User: The target is the Fe-S metabolism protein SufE, from Pseudomonadota.

Target sequence: MTEMDNQEEIIETFDLFDDWLQKYQYIIDLGKELPELDKKYKVDKNLLAGCQSQVWLIHEYKDGLLHFYANSDAAIVSGLIALVMTIYSGQTPQYIVETEPDFIELIGLSSHLSQTRSNGLNAMIEKIQSIAQVHLD

Starting nanobody, numbered sequentially along the chain: QVQLQESGGGLVQAGGSLRLSCAASGYTSSIEITGWYRQAPGKEREFVAAINRVGVLNYADSVKGRFTISRDNAKNTVYLQMNSLKPEDTAVYYCAALTDDPDDTLYWGQGTQVTVSS

The predicted pose of the binder on its target:
């Protein structure tokens, strides 16, 4: 949406909740909507480094767009994946590289996640952006 | 599975104090955030306080400075220390926990009555 980007929409949605238990529930509900990866992709070569929970990530480059697919064995991590996919999946490599994940701080995730989960979230975004950079080089 | 058991409610005069406990059992290592909510007769359930896995605290404006949430990990118990109680604090207080288990994420206790008399 050209008037409101996906990060602004996430920020506005989080502002609807009065407390962090409800915000966590919203994150979990988003994760329940993730498409399940085929078992053949849930293999070690697709595991994200730096994540406490198991996170598998694959990508496809087609018609100038990068599509990302990911799953986790944890409810909150699946929700974090869903947020990241909303922003970065189905976008041009240039858009992905140039888009900073400002929503993480603005919705307060950086102060409410463990350091391990924050590191894993950052590692996922860095991996996505590095994949996009390959397509620009 | 997680089970939550509240205790510590009762009758107290205005200005007094009570300490509520929420004891968790079962797969308590999956709990990401534990919170207290309250519901007075004829009113909507409202948020009181919460503590997450990393120790971040959140309070409703109506209780800031009077209530303190804390946790004892060894006992799997979350406490709500309620000081300077007012009659408007009268309600059933519920403990809620949200977990990282994709199959069962939200659990509630049975509630404990707090009554503050003038």

Model: All structures and binding outcomes here come from prediction rather than measurement.

User: The first mutant has asparagine in place of the nanobody's Asp100. This CDR3 residue touches target Ala74, hydrogen-bonds to the backbone of Ala75 and Ile76, and forms a salt bridge with Arg117. Might the mutant be expected to bind more poorly?

Model: Yes, poorer binding is expected. Asparagine keeps the hydrogen bonds, and nanobody Glu32 gains contact with target Tyr24, but position 100 loses its salt bridge. The missing charge is the likely cost, and the starting design remains the parent sequence.

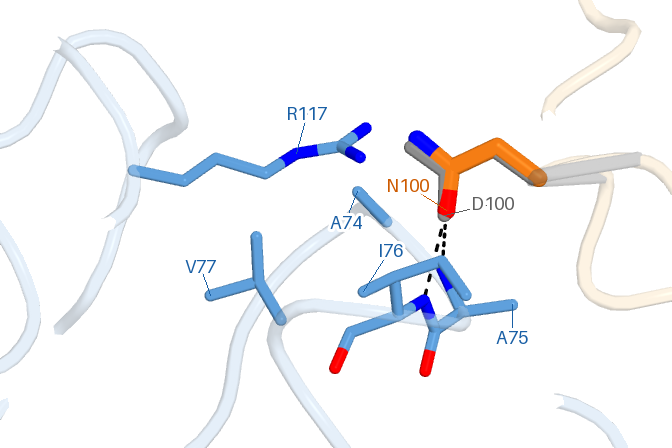
Asparagine in place of Asp100 near target Ala75, Ile76 and Arg117, with the old side chain gray, the new one orange and target residues blue. Dashes in these pictures mark polar contacts in a single prediction; the discussion ignores those that don't recur across predictions.

User: In CDR1, Glu32 rests against target Ile76 and also pairs with Arg117. Is tyrosine in its place predicted to improve on the parent sequence?

Model: No, it is a large step backward, with no reliable bound structure. A bulky, neutral ring cannot form the salt bridge, which suggests that Arg117 favors acidic partners at both nanobody positions.

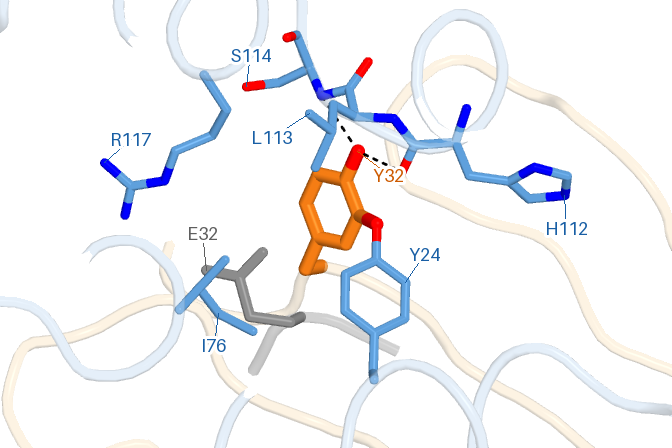
Tyrosine in place of Glu32, with target Tyr24, Ile76 and Arg117.

User: Take glutamate in place of Asp100, with valine in place of Leu106, which only grazes target Leu21 and Gln25. Is that predicted to make the nanobody less effective?

Model: Yes, much less effective in the model. Glu100 keeps the salt bridge and the Ile76 contact but loses the hydrogen bonds to the target backbone, while Val106 stays peripheral. Aspartate's shorter reach probably matters as well as its charge, though the valine may share the blame.

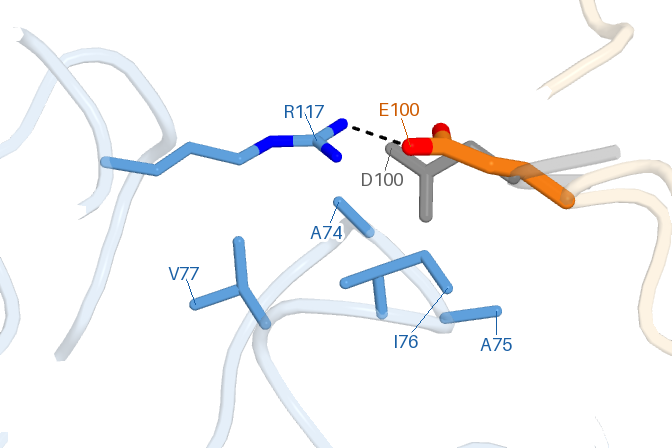
Glutamate in place of Asp100, with target Ala74, Ala75, Ile76 and Arg117.

User: How is the computed favorability of binding affected by methionine in place of Glu32, threonine in place of Asn58 and glutamate in place of Asp100? Asn58 barely reaches target Trp20 and His112, and the other two are Arg117's partners.

Model: It is predicted to drop sharply, and no dependable complex emerges. Removing one acid beside Arg117 and lengthening the other plausibly disrupts that site, but the three effects cannot be separated.

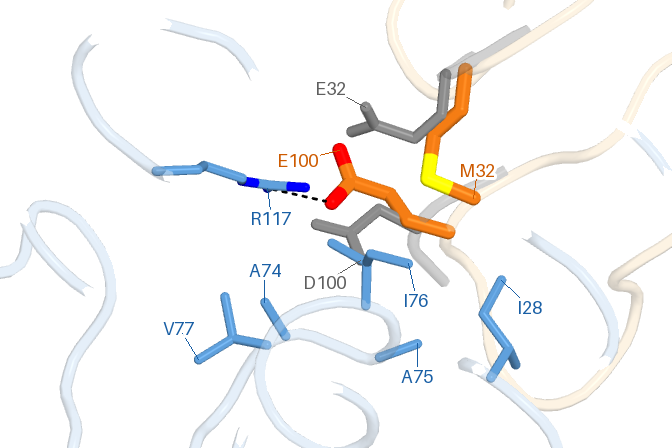
Glutamate in place of Asp100 and methionine in place of Glu32, with target Ala75, Ile76 and Arg117.

User: Is a mutant with phenylalanine in place of both Glu32 and Leu98 worth pursuing? Glu32 pairs with target Arg117, while Leu98 lies against target Leu21, Tyr24, Gln25 and Ile28.

Model: No, it is expected to bind far worse, and its placement is uncertain. Losing the acid at 32 could be enough to explain that, so this says little about a ring at 98.

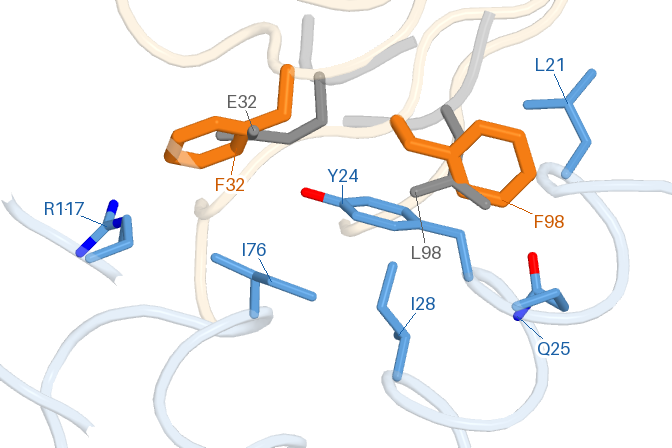
Phenylalanine in place of Leu98 and Glu32, with target Leu21, Tyr24, Ile28 and Arg117.

User: Consider glutamine in place of Ile33, histidine in place of Val54 and aspartate in place of Pro102. Ile33 contacts target Trp20, Leu21 and Tyr24, Val54 meets Ser114, and Pro102 meets Ala75. Does this retain, exceed or fall short of the parent sequence's modelled binding?

Model: It is predicted to fall far short, with no trustworthy binding arrangement. Three nonpolar contacts turn polar together. Glutamine seems a poor match for the hydrophobic patch around target Trp20, although any of the three could be responsible.

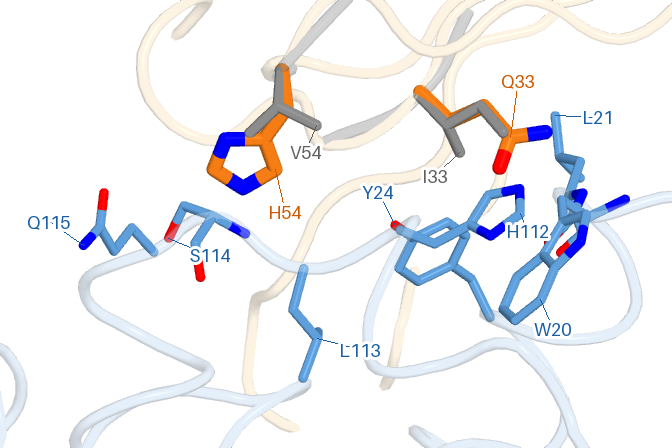
Glutamine in place of Ile33 and histidine in place of Val54, laid onto the earlier design's pose, with target Trp20, Leu21, Tyr24 and Ser114.

User: Val56 in CDR2 sits against target His112. Might glutamate in its place be expected to weaken binding?

Model: Yes, much poorer binding is expected. Glu56 only brushes target Ser111 and His112. Nanobody Tyr37 gains contact with target Leu21, but Leu98 loses Ile28. The likely problem is trading a compact nonpolar contact for a charge that finds no partner.

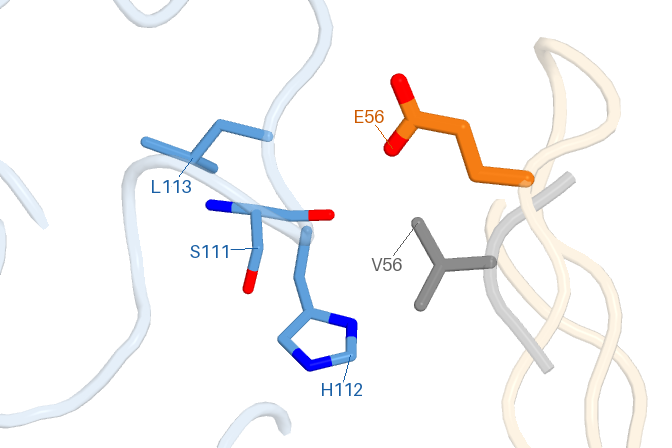
Glutamate in place of Val56, with target Ser111, His112 and Leu113.

User: Next come glutamate in place of Asn58, which skims target Trp20 and His112, and serine in place of Thr105, which touches target Ile28. Is this predicted to be an improvement?

Model: Yes, and both replacements enter the parent sequence. Glu58 packs against target Asp19 and Trp20 and hydrogen-bonds to the Trp20 backbone. Ser105 keeps Ile28 and adds a hydrogen bond to Gln25. Nanobody Glu32 also reaches target Tyr24, while Asp100 loses its main-chain bond to Ala75. The new hydrogen bonds plausibly account for the gain, but neither replacement can be credited alone.

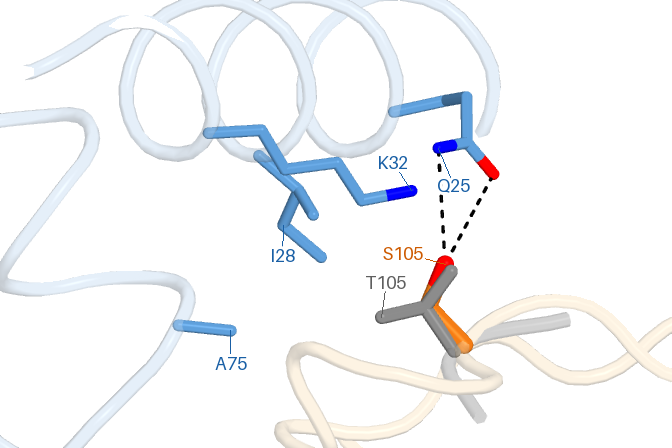
Serine in place of Thr105, with target Gln25, Ile28 and Lys32.

User: Are phenylalanine in place of Leu98 and glutamate in place of Leu106 expected to make the nanobody less effective? Leu98 lies along the target helix from Leu21 to Ile28, and Leu106 sits at its fringe.

Model: Yes, far less effective by prediction, with no convincing complex. This time Glu32 is intact, so crowding by the ring at 98 becomes a reasonable suspicion. The added charge at 106 could also contribute.

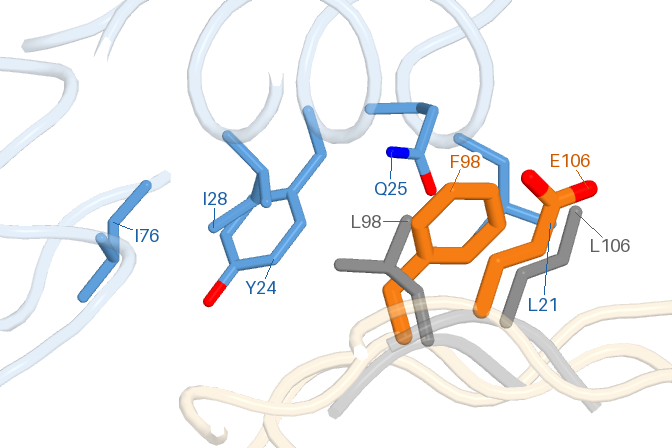
Phenylalanine in place of Leu98 and glutamate in place of Leu106, with target Leu21, Tyr24, Gln25 and Ile28.

User: Asn52 hydrogen-bonds to the backbone of target His112, Val54 touches Ser114, and Leu106 is marginal. How does predicted favorability change with arginine in place of Asn52 and isoleucine in place of both Val54 and Leu106?

Model: The computed favorability falls a long way. Arg52 bonds to and packs against target His112, Ile54 keeps Ser114, and Ile106 meets Gln25. Nanobody Tyr37 also gains Leu21. However, Glu32, Val56 and Pro102 lose their contacts with target Tyr24, His112 and Ala75, respectively. The larger CDR2 side chains may shift the whole nanobody, so that local gains cost contacts elsewhere.

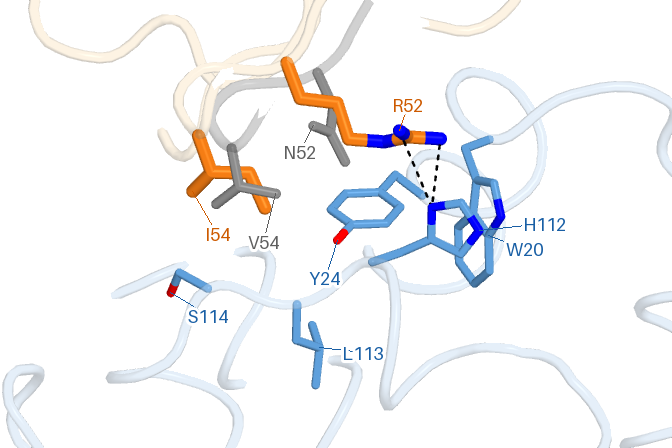
Arginine in place of Asn52 and isoleucine in place of Val54, with target Tyr24, His112 and Ser114.

User: Gly35 and Ala96 each make only faint contact with target Leu21. Is leucine in place of Gly35, with lysine in place of Ala96, worth pursuing?

Model: No, it is predicted to bind much worse, and the model finds no secure fit. These small residues may leave the room that target Leu21 needs, and lysine also brings a charge toward a nonpolar side chain.

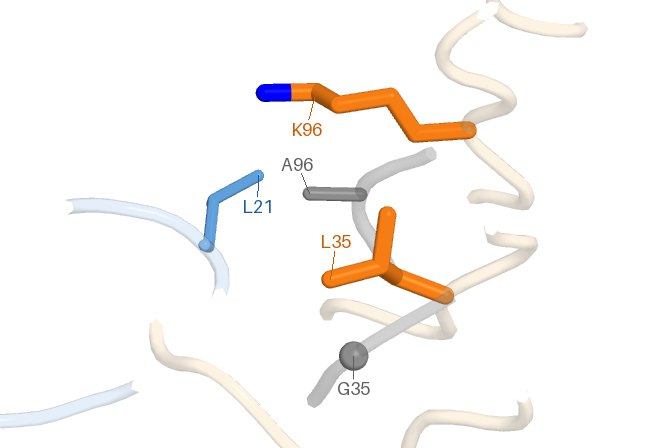
Leucine in place of Gly35 and lysine in place of Ala96, with target Leu21.

User: Pro102 in CDR3 contacts just Ala75 on the target. With phenylalanine in its place, is the parent sequence's modelled binding retained, exceeded or diminished?

Model: The mutant is predicted to exceed it and becomes the parent sequence. Phe102 spreads across target Asp73, Ala74, Ala75 and Ser78, with a backbone hydrogen bond involving target Lys32. As the only replacement, it earns the credit, probably because these short target side chains leave space for a broad ring.

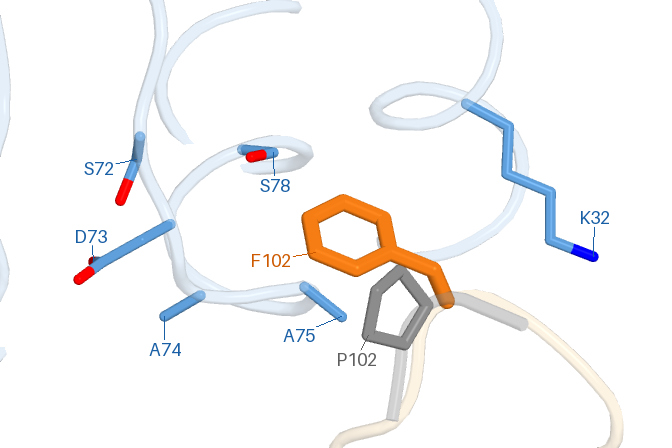
Phenylalanine in place of Pro102, with target Lys32, Asp73, Ala74, Ala75 and Ser78.

User: Might a mutant with proline in place of Ala97, and asparagine in place of both Asp101 and Leu106, be expected to bind more poorly? All three have only glancing contacts: Ala97 with target Leu21, Asp101 with Ile28 and Ala75, and Leu106 with Leu21 and Gln25.

Model: Yes, far poorer binding is expected, without a reliable bound structure. Such slight contacts do not explain it. Proline might distort the base of CDR3, since it restricts the backbone and cannot donate a hydrogen bond.

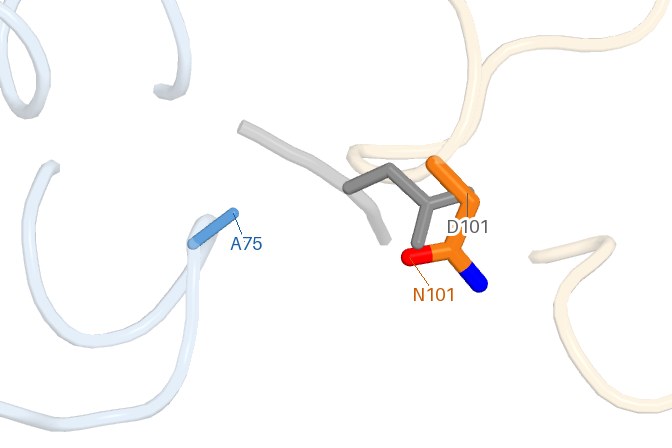
Asparagine in place of Asp101, laid onto the earlier design's pose, with target Ala75.

User: Now take aspartate in place of Val56, arginine in place of Leu98 and glycine in place of Asp101. Val56 touches target His112, Leu98 covers the helix around Tyr24, and Asp101 is peripheral. Is an improvement predicted?

Model: No, a major step backward, with no settled position on the target. Two nonpolar contacts become charged, and an acid at 56 has already fared badly alone. Glycine may also loosen the loop, but the individual costs are unknown.

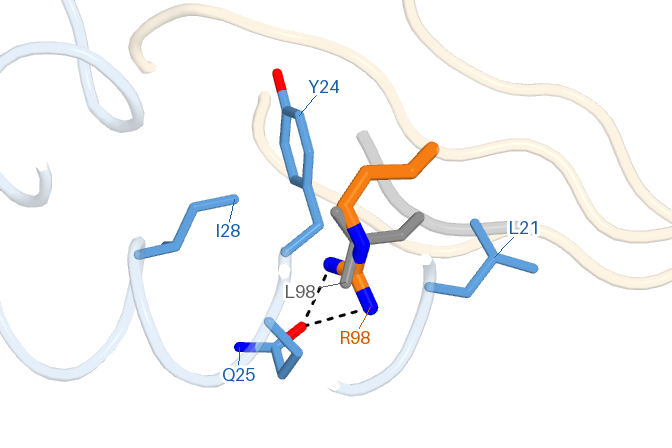
Arginine in place of Leu98, with target Leu21, Tyr24, Gln25 and Ile28.

User: Are valine in place of Leu98, serine in place of Asp101 and histidine in place of Leu106 expected to make the nanobody less effective? Leu98 contacts target Leu21, Tyr24, Gln25 and Ile28, while the other two hardly reach the target.

Model: No, it is predicted to be more effective, and all three are kept. Val98 touches only target Leu21, and Ser101 and His106 remain peripheral. Nanobody Asn52 regains a hydrogen bond to target Tyr24, and Ser105 packs against Ile28. A smaller residue at 98 may let its neighbors settle closer, though the contacts do not reveal which replacement helps.

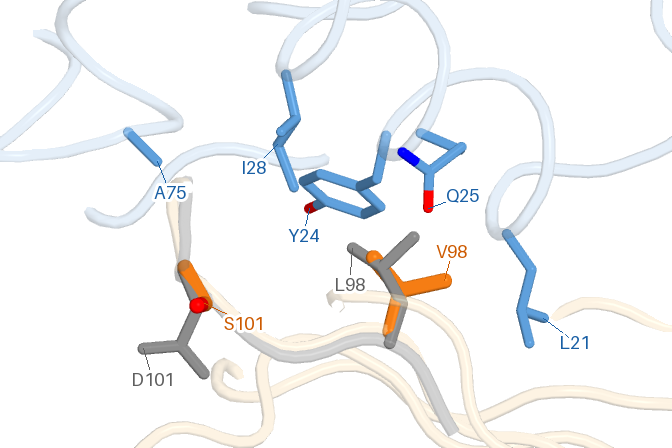
Valine in place of Leu98 and serine in place of Asp101, with target Leu21, Tyr24, Ile28 and Ala75.

User: Which design is best overall, and what does this target want from a binder?

Model: The best is that last mutant, which carries Glu58, Val98, Ser101, Phe102, Ser105 and His106. It is predicted to bind far better than the starting nanobody, with a confidently modelled interface.

Final sequence: QVQLQESGGGLVQAGGSLRLSCAASGYTSSIEITGWYRQAPGKEREFVAAINRVGVLEYADSVKGRFTISRDNAKNTVYLQMNSLKPEDTAVYYCAAVTDSFDDSHYWGQGTQVTVSS

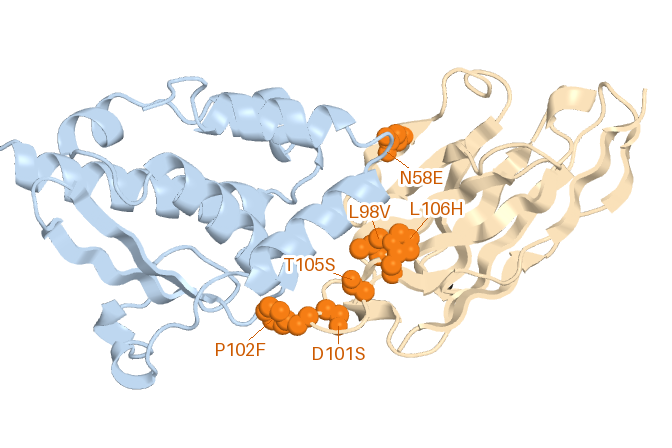
The final complex, with the target pale blue, the nanobody pale orange and side chains that differ from the start as orange spheres.

The predictions favor two acids beside target Arg117: Glu32, and Asp100, whose short side chain also suits the backbone of Ala75 and Ile76. They favor an aromatic ring at nanobody position 102, over target Asp73 to Ser78.

The target helix from Trp20 to Ile28 appears to suit modest aliphatic side chains, Ile33 and Val98, with Gly35 and Ala96 leaving room. Around them, nanobody Tyr37, Asn52, Glu58 and Ser105 hydrogen-bond to target Asp19, Tyr24, Trp20 and Gln25, respectively. Phe47 also rests on target Asp19, and Val54 and Val56 cover the stretch from His112 to Ser114.

The clearest things to avoid are removing the charge at 32 or 100 and putting an acid at 56. Mutants with several replacements also argue, less directly, against lengthening Asp100, making 33 polar, placing proline at 97, or adding bulk at 35, 52, 96 or 98.